The surface covered by this antibody Fv lay on an MmcQ/YjbR family DNA-binding protein from Alphaproteobacteria, possibly one domain of it. It comprised a strand near the N-terminus, the helix that followed, and parts of neighbouring strands, and much of it was hydrophobic.

Target sequence: MTDASAQNVCFDRTALAKHLSGKFAEAPVAAGLAANGSVLEVFSSPDGTTWTIVLTQPNGATCVMASGEAWMGIKKVKKGKMS

Starting design: VH: EVQLQQSGAELVKPGASVKLSCTASGFTNNDYNVHWVKQRPEKGLEWIGRILLSIEMAKYDPKFQDKATITADTSSNTAYLQLSSLTSEDTAVYYCAGVYSPDNVYWGQGTTLTVSS VL: DIQMTQSPASLSASVGETVTITCRASGNIYNNLAWYQQKQGKSPQLLVYNANNLADGVPSRFSGSGSGTQYSLKINSLQPEDFGSYYCQHYSSYIDTFGGGTKLEIK

Here is the predicted structure of the unmutated complex.
Amino acid sequence: MTDASAQNVCFDRTALAKHLSGKFAEAPVAAGLAANGSVLEVFSSPDGTTWTIVLTQPNGATCVMASGEAWMGIKKVKKGKMS
Amino acid sequence: EVQLQQSGAELVKPGASVKLSCTASGFTNNDYNVHWVKQRPEKGLEWIGRILLSIEMAKYDPKFQDKATITADTSSNTAYLQLSSLTSEDTAVYYCAGVYSPDNVYWGQGTTLTVSS
Amino acid sequence: DIQMTQSPASLSASVGETVTITCRASGNIYNNLAWYQQKQGKSPQLLVYNANNLADGVPSRFSGSGSGTQYSLKINSLQPEDFGSYYCQHYSSYIDTFGGGTKLEIK
């Protein structure tokens, strides 16, 4: 059990998006809406070299949740058309 | 073992700028913050700001917004604190701290800055 | 921004005594509070995180408590090595704030 609550760093979304675009060439490539109204977004460079996952809370703060390298999209296999 | 090594003591004239460094070793990834803290004896510890190493983006206490610039070079695991327009009020020991989580905090040894007229 | 008011500013006590240091926040900080010890000439050392969890290696005579806006550090049975300065710190996703500190002197 980690006894620590990781305090994610939060920024204005416009500033964060501009920073990710300028520094890492990252732009949004996926998004999801959570039941509490938060929006999860994945930013990725065009070739997937770097990525950043952020969460925009209902109050407007956008927090960095994770980042890394080698982002890959996973293609869905269409059901009922595989055979 | 996580260690933070800070640059050596500085003696500078009023009006100049200085750039202090803090190099981390032993961290397993870049998902941590480097914090900068100022200490004068009569004021105790003052939080200046932090930078998230993974994206090299900083946040500041508004009190230091126009005095301090925090940057990082993630490839060398080094964070920097630049102080501009130095005055005698900037004479202090400056600490860096690497933080993964509230229970994973690692401090540098401190850098003494003396601003002498 | 959250302001932290720490008291007392200085404190003298004898070995074996129990002391309590307090911090009051200007708003609810939800137990996002650390306590640090700093000996003269040394870097700060984490004692307590999340208001009441002892950091690894910290003697059990130290304890943290509180909630909301009021928090305390208690040191039971003071030892000679406990003298120095103590700071509370609020931490958040925005900015962090230190209390003004308490200098603990052993009589």
């Amino acid at each position: 059990m980690t006894d620590a609550s990781a305090q994610n760093v939060c920024f204005d979304r416009t500033a964060l998006a501009k920073h990710l675009s300028g520094k890492f060439a990252e732009a949004p490539v996926a998004a999801g809406l959570a039941a509490n109204g938060s929006v999860l977004e994945v930013f990725s460079s065009p070739d997937g070299t770097t990525w950043t996952i952020v969460l925009t809370q209902p109050n407007g703060a956008t927090c960095v949740m994770a980042s890394g390298e080698a982002w890959m999209g996973i293609k869905k296999v269409k059901k009922g058309k595989m055979s | 073992e996580v260690q933070l090594q800070q640059s050596g003591a500085e003696l500078v004239k009023p009006g100049a700028s200085v750039k202090l460094s803090c190099t981390a070793s032993g961290f397993t990834n870049n998902d941590y913050n480097v914090h900068w803290v100022k200490q004068r004896p009569e004021k105790g510890l003052e939080w200046i700001g932090r930078i998230l190493l993974s994206i090299e983006m900083a946040k500041y206490d508004p009190k230091f917004q126009d005095k301090a610039t925090i940057t990082a070079d993630t490839s060398s695991n080094t964070a920097y604190l630049q102080l501009s327009s130095l005055t005698s009020e900037d004479t202090a020991v400056y600490y860096c701290a690497g933080v993964y989580s509230p229970d994973n905090v690692y401090w540098g040894q401190g850098t003494t800055l003396t601003v002498s007229s | 921004d959250i302001q932290m008011t720490q008291s007392p500013a200085s404190l003298s006590a004898s070995v074996g005594e129990t002391v309590t240091i307090t911090c009051r926040a200007s708003g609810n900080i939800y137990n996002n509070l650390a306590w640090y010890q700093q000996k003269q000439g040394k870097s700060p050392q984490l004692l307590v995180y999340n208001a009441n969890n002892l950091a690894d290696g910290v003697p059990s005579r130290f304890s943290g408590s509180g909630s909301g806006t009021q928090y305390s550090l208690k040191i039971n049975s003071l030892q000679p090595e406990d003298f120095g300065s103590y700071y509370c710190q609020h931490y958040s996703s925005y900015i962090d704030t230190f209390g003004g500190g308490t200098k603990l002197e052993i009589k």

All structures and binding outcomes were computed with a model, and none was measured. Heavy- and light-chain residues carry the prefixes H: and L:, target residues have no prefix, and numbering is sequential along each chain.

At the start, CDR-H2 made most of the contacts, spanning the strand at Val9 and Phe11 and the helix from Ala15 to Phe24, where H:Glu56 formed a salt bridge with Lys23. CDR-L3 met Gln7 and Cys10.

The first variant was H:Ile55His + H:Ser101Phe. H:Ile55 had packed against Leu20 and Phe24 and made a backbone hydrogen bond to His19, while H:Ser101 had no stable contact. The variant was predicted to bind much more weakly, and could not be placed reliably on the target. A polar ring may have suited that hydrophobic patch poorly, though either edit could have been responsible.

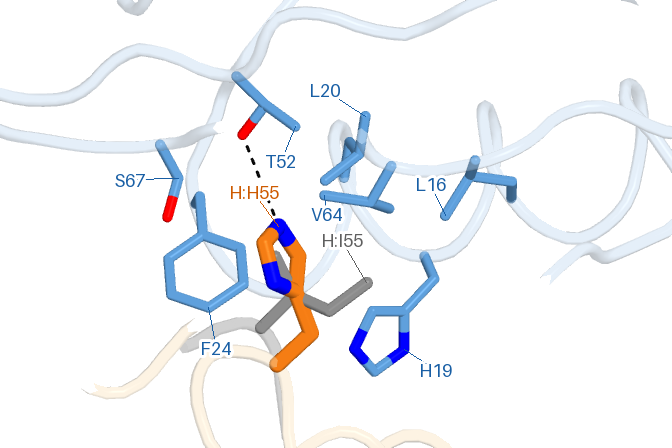
H:Ile55His near Leu16, His19, Leu20 and Phe24, with the old side chain in gray, the new one in orange and target residues in blue. Here and below, any dashes link polar atoms that lie close in one sampled model; a bond that most other predictions lack is treated as absent in the text.

H:Asn33Thr changed a CDR-H1 residue that grazed Val9. Predicted binding was tighter, making this the best design so far. Threonine also only grazed Val9, so the contacts did not explain the gain, although its methyl group may have been a better neighbour for valine than an amide was.

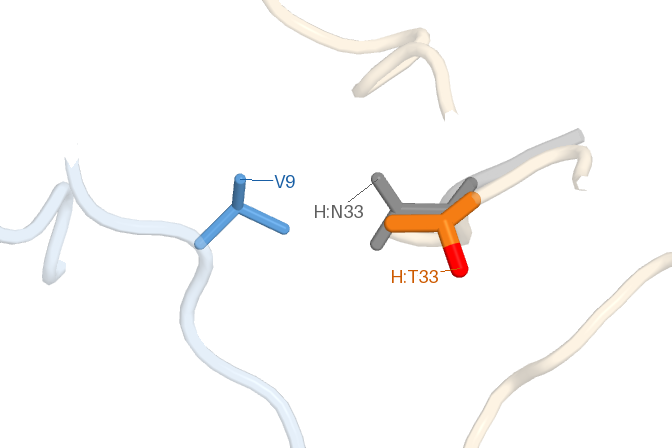
H:Asn33Thr beside Val9.

Next came H:Tyr100Ile + L:Ser93Gly. The tyrosine, in CDR-H3, had brushed Gln7, and the serine had packed against Cys10 and shared a backbone hydrogen bond with it. This variant was predicted to bind more tightly, and both edits were kept. Isoleucine still brushed Gln7 and glycine had no lasting contact, leaving the gain unexplained.

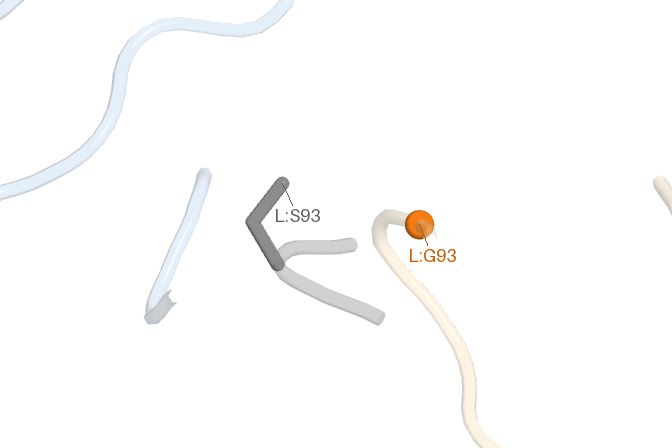
L:Ser93Gly, with the old binder laid onto the new pose and no target residue close enough to draw.

H:Leu52Ile + H:Ala58Leu + L:Tyr94Ile altered three residues around Phe11. H:Leu52 had rested on Val9, Phe11 and Val64, H:Ala58 had skimmed Phe11, and L:Tyr94 had covered Cys10, Phe11 and Ala61. Much weaker binding was predicted, with no trustworthy pose. All three replacements were hydrophobic, suggesting that shape mattered as well as greasiness.

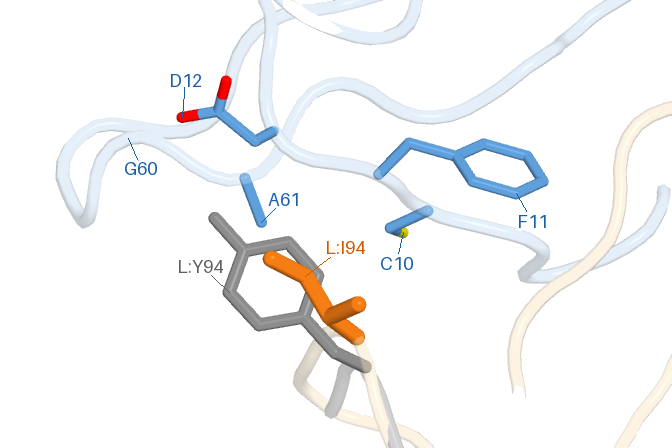
L:Tyr94Ile near Cys10, Phe11 and Ala61.

In H:Arg50Lys + H:Ile100Phe, the arginine had packed against Val9 and hydrogen-bonded to the Cys10 backbone, while the isoleucine had brushed Gln7. Predicted binding was about the same, and the edits were not kept. Lysine retained the packing but lost the hydrogen bond, phenylalanine brushed Gln7, and L:Tyr94 left Ala61. H:Lys59 now bonded to the Cys10 backbone, perhaps compensating.

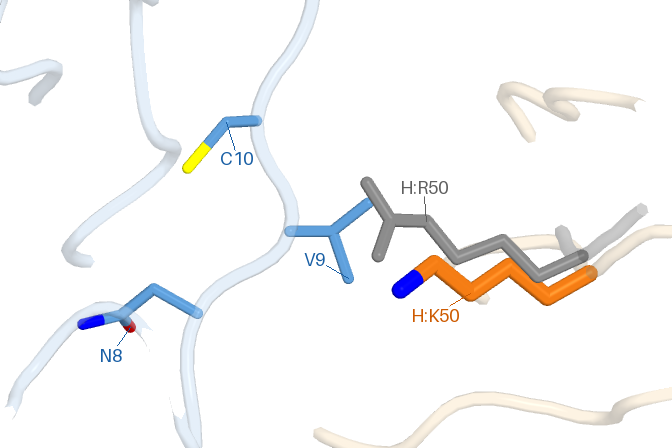
H:Arg50Lys near Asn8, Val9 and Cys10.

H:Arg50Trp + L:Tyr94Phe replaced the same arginine and removed the hydroxyl from the tyrosine over Cys10, Phe11 and Ala61. The pair was predicted to bind much more weakly. Phenylalanine kept those contacts, and tryptophan packed against Val9 and Phe11 without bonding to Cys10. Losing that bond or crowding the strand may have hurt, but the edits could not be separated.

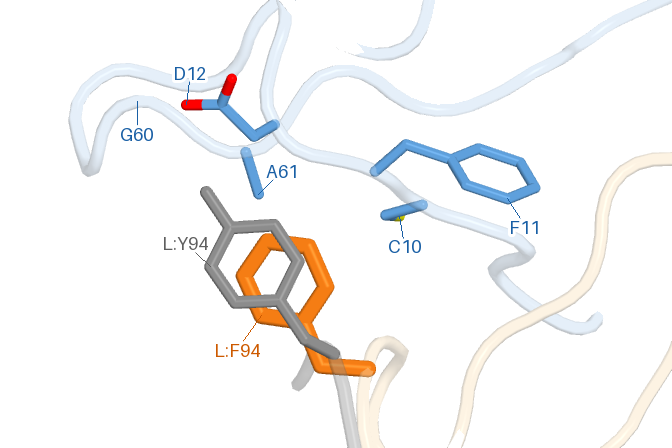
L:Tyr94Phe near Cys10, Phe11 and Ala61.

H:Val34Ile + H:Asn104Arg + L:Tyr94Leu changed that tyrosine along with two residues lacking stable target contacts. Tighter binding was predicted, and this became the best design so far. Leucine covered the same three target residues, while the heavy-chain replacements stayed out of contact. Leucine may have fitted better, or the other edits may have helped indirectly by settling the loops.

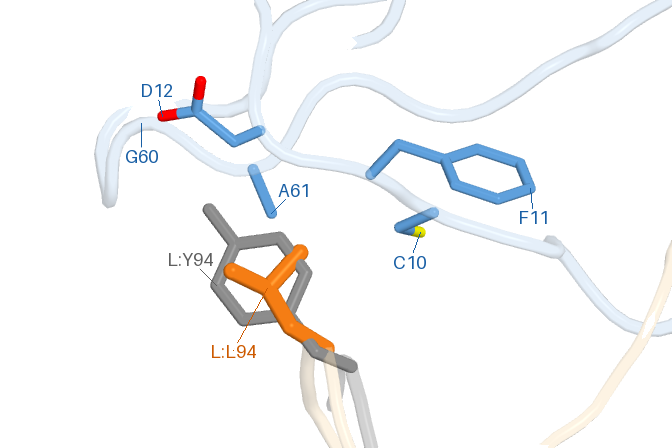
L:Tyr94Leu near Cys10, Phe11 and Ala61.

The next variant was H:Ser101Tyr + L:Tyr49Arg + L:Leu94Ser. H:Ser101 had lightly touched Ala4, Ser5 and Gln7, the framework residue L:Tyr49 had no stable contact, and L:Leu94 had covered Cys10, Phe11 and Ala61. It was predicted to bind more weakly. The pose shifted, the new tyrosine packed against Gln7, and neither light-chain replacement held a contact. Serine was probably too small and polar to replace leucine's packing.

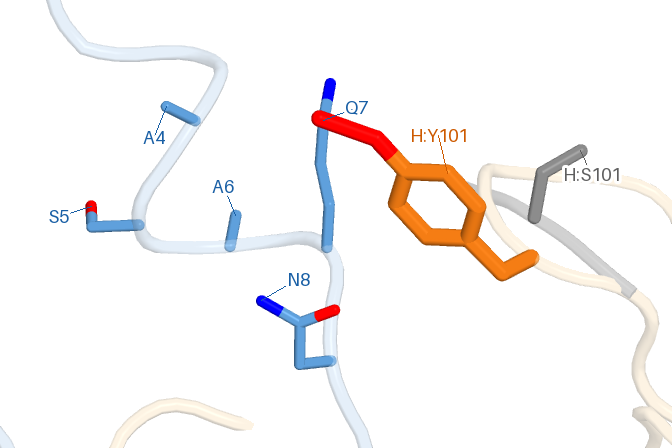
H:Ser101Tyr near target residues Ala4 through Asn8.

H:Ser54Asp + L:Asn50Gln + L:Leu94Ile replaced a serine skimming Phe24 and Ser67, an asparagine out of contact, and the same leucine. Predicted binding was much weaker. In a shifted pose, aspartate hydrogen-bonded to Ser67 and glutamine grazed Ala4, while isoleucine kept Cys10 and Phe11 but lost Ala61. Branching closer to the backbone may have shortened its reach, or the new charge may have been costly.

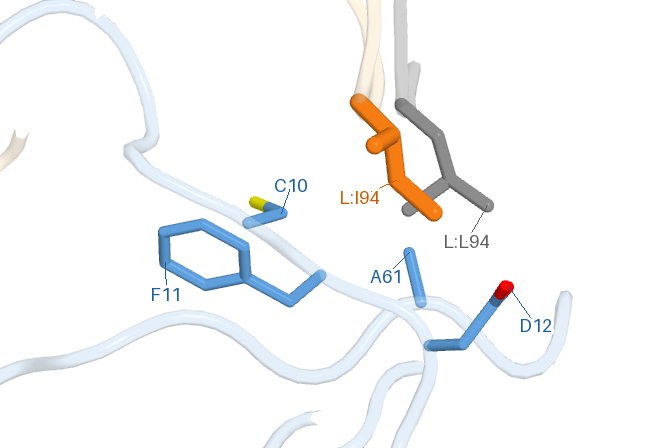
L:Leu94Ile near Cys10, Phe11 and Ala61.

H:Arg50Glu + H:Ser54Tyr + H:Asp103Phe changed the arginine on Val9 and Cys10, the serine near Phe24 and Ser67, and an aspartate grazing Ala4. This variant was predicted to bind much more weakly. Glutamate and phenylalanine made no stable contacts, and tyrosine only skimmed the serine's neighbours. H:Lys59 again bonded to the Cys10 backbone, but nothing replaced the arginine's packing on Val9, a plausible part of the loss.

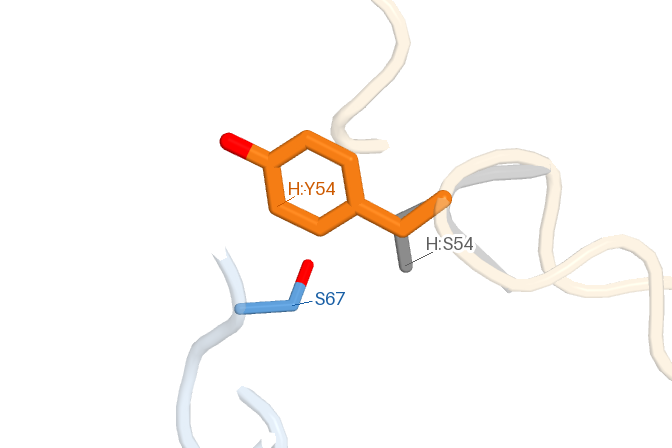
H:Ser54Tyr beside Ser67.

H:Ile55Tyr + H:Met57Lys + H:Ala58Phe reworked CDR-H2. The isoleucine had met His19, Leu20 and Phe24, the methionine had lain against Phe11, Ala15, Leu16 and His19, and the alanine had skimmed Phe11. The prediction was much weaker binding, without a dependable pose. Two added rings and a charge probably asked too much of this closely packed, largely nonpolar surface.

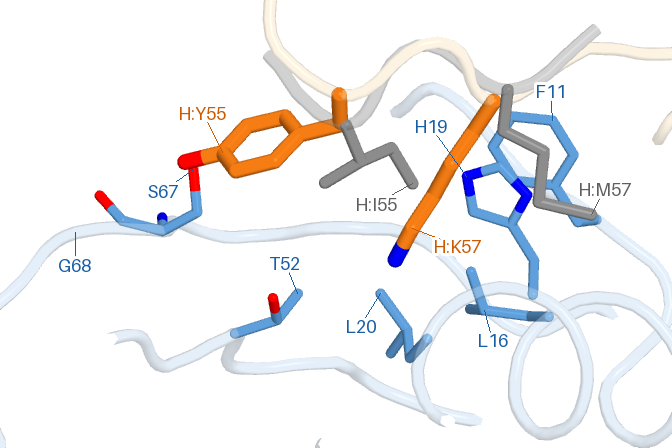
H:Ile55Tyr and H:Met57Lys near Phe11, Leu16, His19 and Leu20, with the variant laid onto the earlier design's pose.

In H:Leu52Tyr + H:Ile100Glu + L:Ala55Leu, the leucine had rested on Val9, Phe11 and Val64, the isoleucine had brushed Gln7, and the alanine had no stable contact. Weaker binding was predicted. Tyrosine kept all three partners, the other replacements were out of contact, and H:Ser54 gained a hydrogen bond to Ser67. The contacts offered no clear cause, though the larger ring may have fitted less comfortably.

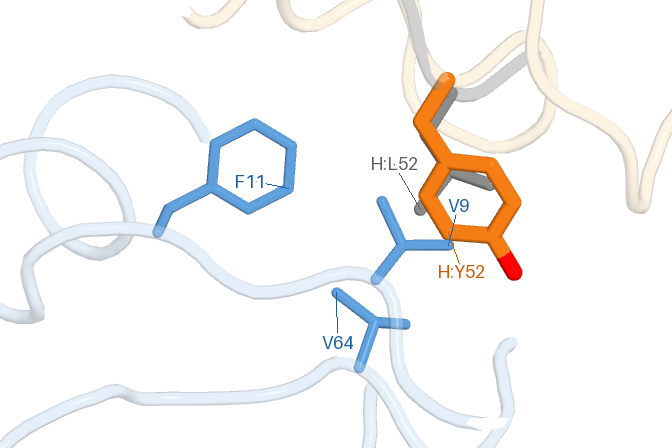
L:Leu94 is not the subject here; the view shows H:Leu52Tyr near Val9, Phe11 and Val64.

H:Leu52Tyr + H:Met57Leu paired that same leucine edit with a change to the methionine bridging Phe11 and the helix. The variant was predicted to bind much more weakly. Tyrosine again kept its partners, but the new leucine missed Ala15 and H:Ile55 lost Leu20, while H:Lys59 gained a salt bridge with Asp12. Methionine's long, flexible chain may have seated the loop better against the helix.

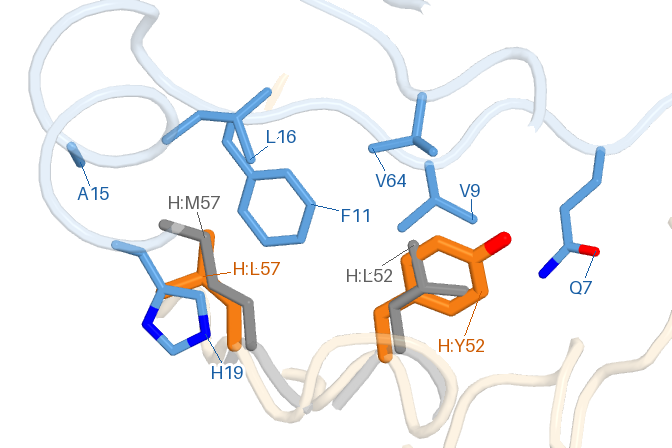
H:Met57Leu and H:Leu52Tyr near Val9, Phe11, Ala15, Leu16, His19 and Val64.

L:Leu94Phe, made alone, changed the residue over Cys10, Phe11 and Ala61. It was predicted to bind more weakly. Phenylalanine touched the same three residues, so the preference for leucine presumably reflected finer details of fit.

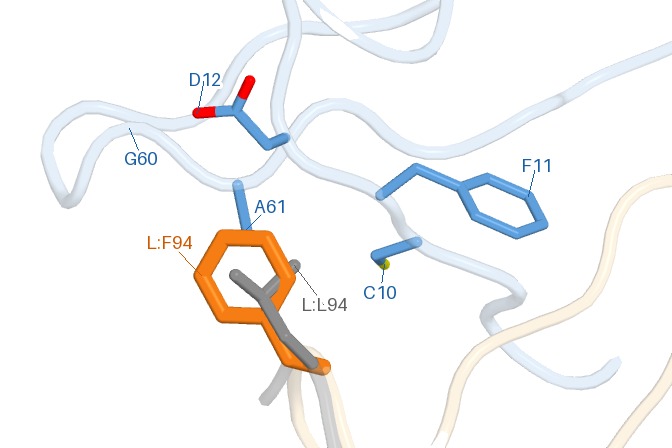
L:Leu94Phe near Cys10, Phe11 and Ala61.

H:Thr33Tyr replaced the threonine, which by now packed against Val9. Predicted binding was much weaker, and no reliable pose emerged. Asparagine and threonine had both been accommodated here, so tyrosine was probably too large for the space beside the strand.

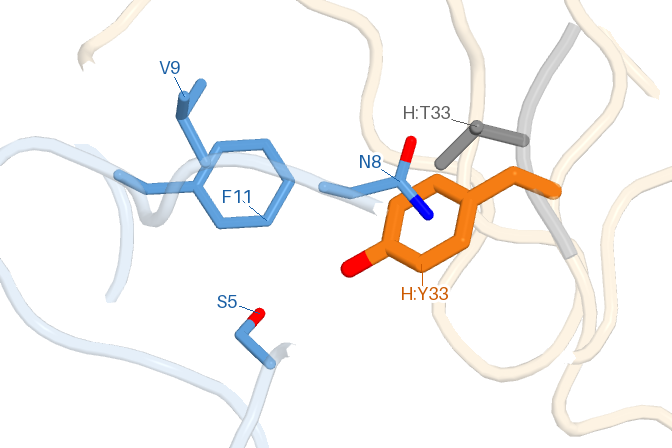
H:Thr33Tyr near Ser5, Asn8, Val9 and Phe11.

H:Ile55Trp + H:Pro102Ser + L:Leu94Ile changed the isoleucine on Leu20 and Phe24, a proline packed against Gln7, and the leucine over Cys10, Phe11 and Ala61. Much weaker binding was predicted, and the placement was again uncertain. Tryptophan may have crowded the helix, but losing proline's rigidity or leucine's shape could also have contributed.

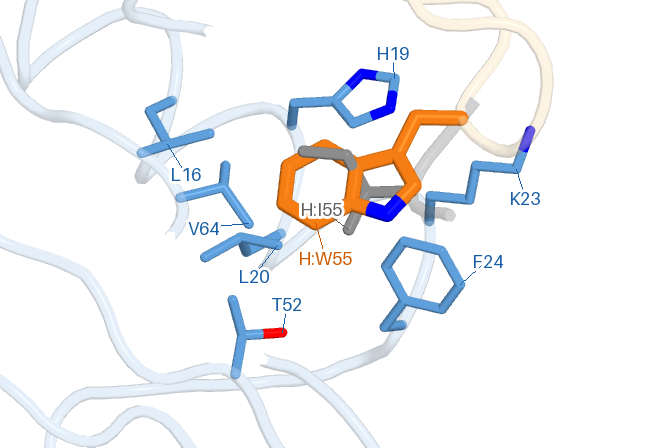
H:Ile55Trp near Leu16, His19, Leu20, Lys23 and Phe24.

H:Asp103Thr + L:Leu94Trp replaced the aspartate grazing Ala4 and the same light-chain leucine. The variant was predicted to bind about as tightly as the best design so far, and was not kept. Threonine packed against Asp3, tryptophan added Asp12 to leucine's partners, and L:Gly93 formed a backbone hydrogen bond with Cys10. A large ring could evidently fit here, but the extra contacts brought no net predicted gain.

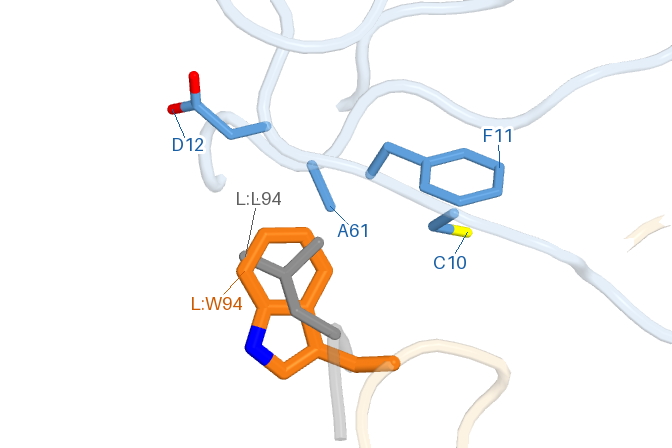
L:Leu94Trp near Cys10, Phe11, Asp12 and Ala61.

The best design overall carried H:Asn33Thr + H:Val34Ile + H:Tyr100Ile + H:Asn104Arg + L:Ser93Gly + L:Tyr94Leu. It was predicted to bind much more tightly than the starting design, with moderate confidence in its modelled interface.

Final design: VH: EVQLQQSGAELVKPGASVKLSCTASGFTNNDYTIHWVKQRPEKGLEWIGRILLSIEMAKYDPKFQDKATITADTSSNTAYLQLSSLTSEDTAVYYCAGVISPDRVYWGQGTTLTVSS VL: DIQMTQSPASLSASVGETVTITCRASGNIYNNLAWYQQKQGKSPQLLVYNANNLADGVPSRFSGSGSGTQYSLKINSLQPEDFGSYYCQHYSGLIDTFGGGTKLEIK

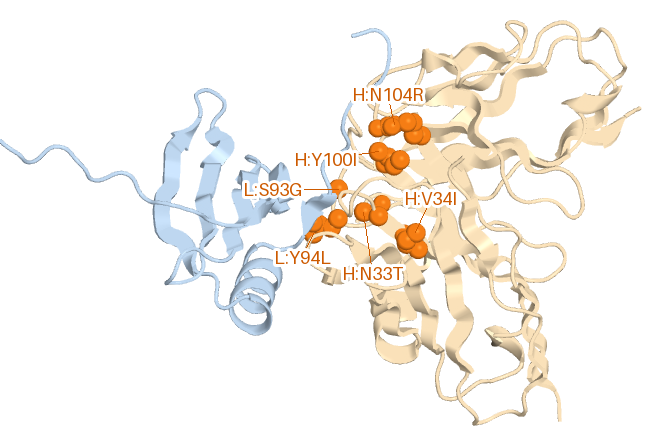
The final complex, with the target in pale blue, the binder in pale orange and side chains that differ from the start as orange spheres.

On this target, the predictions favored closely fitted nonpolar side chains over the strand and helix. These were H:Leu52 on Val9, Phe11 and Val64, H:Ile55 on Leu20 and Phe24, H:Met57 between Phe11 and the helix, and L:Leu94 on Cys10, Phe11 and Ala61. Beside Val9 they favored a compact threonine at H:33 and a long, positive side chain at H:50, where arginine also bonded to the Cys10 backbone. The H:Glu56 salt bridge with Lys23 persisted but was never tested, and H:Lys59 on Phe11 and H:Pro102 on Gln7 completed the interface.

The clearest things to avoid, each tested alone, were tyrosine at H:33 and phenylalanine in place of L:Leu94. The predictions also disfavored rings at H:52 or H:55, tryptophan or glutamate at H:50, leucine or lysine at H:57, and serine or isoleucine at L:94, though these always came with other edits. Added bulk or an extra polar bond was no assurance of tighter predicted binding.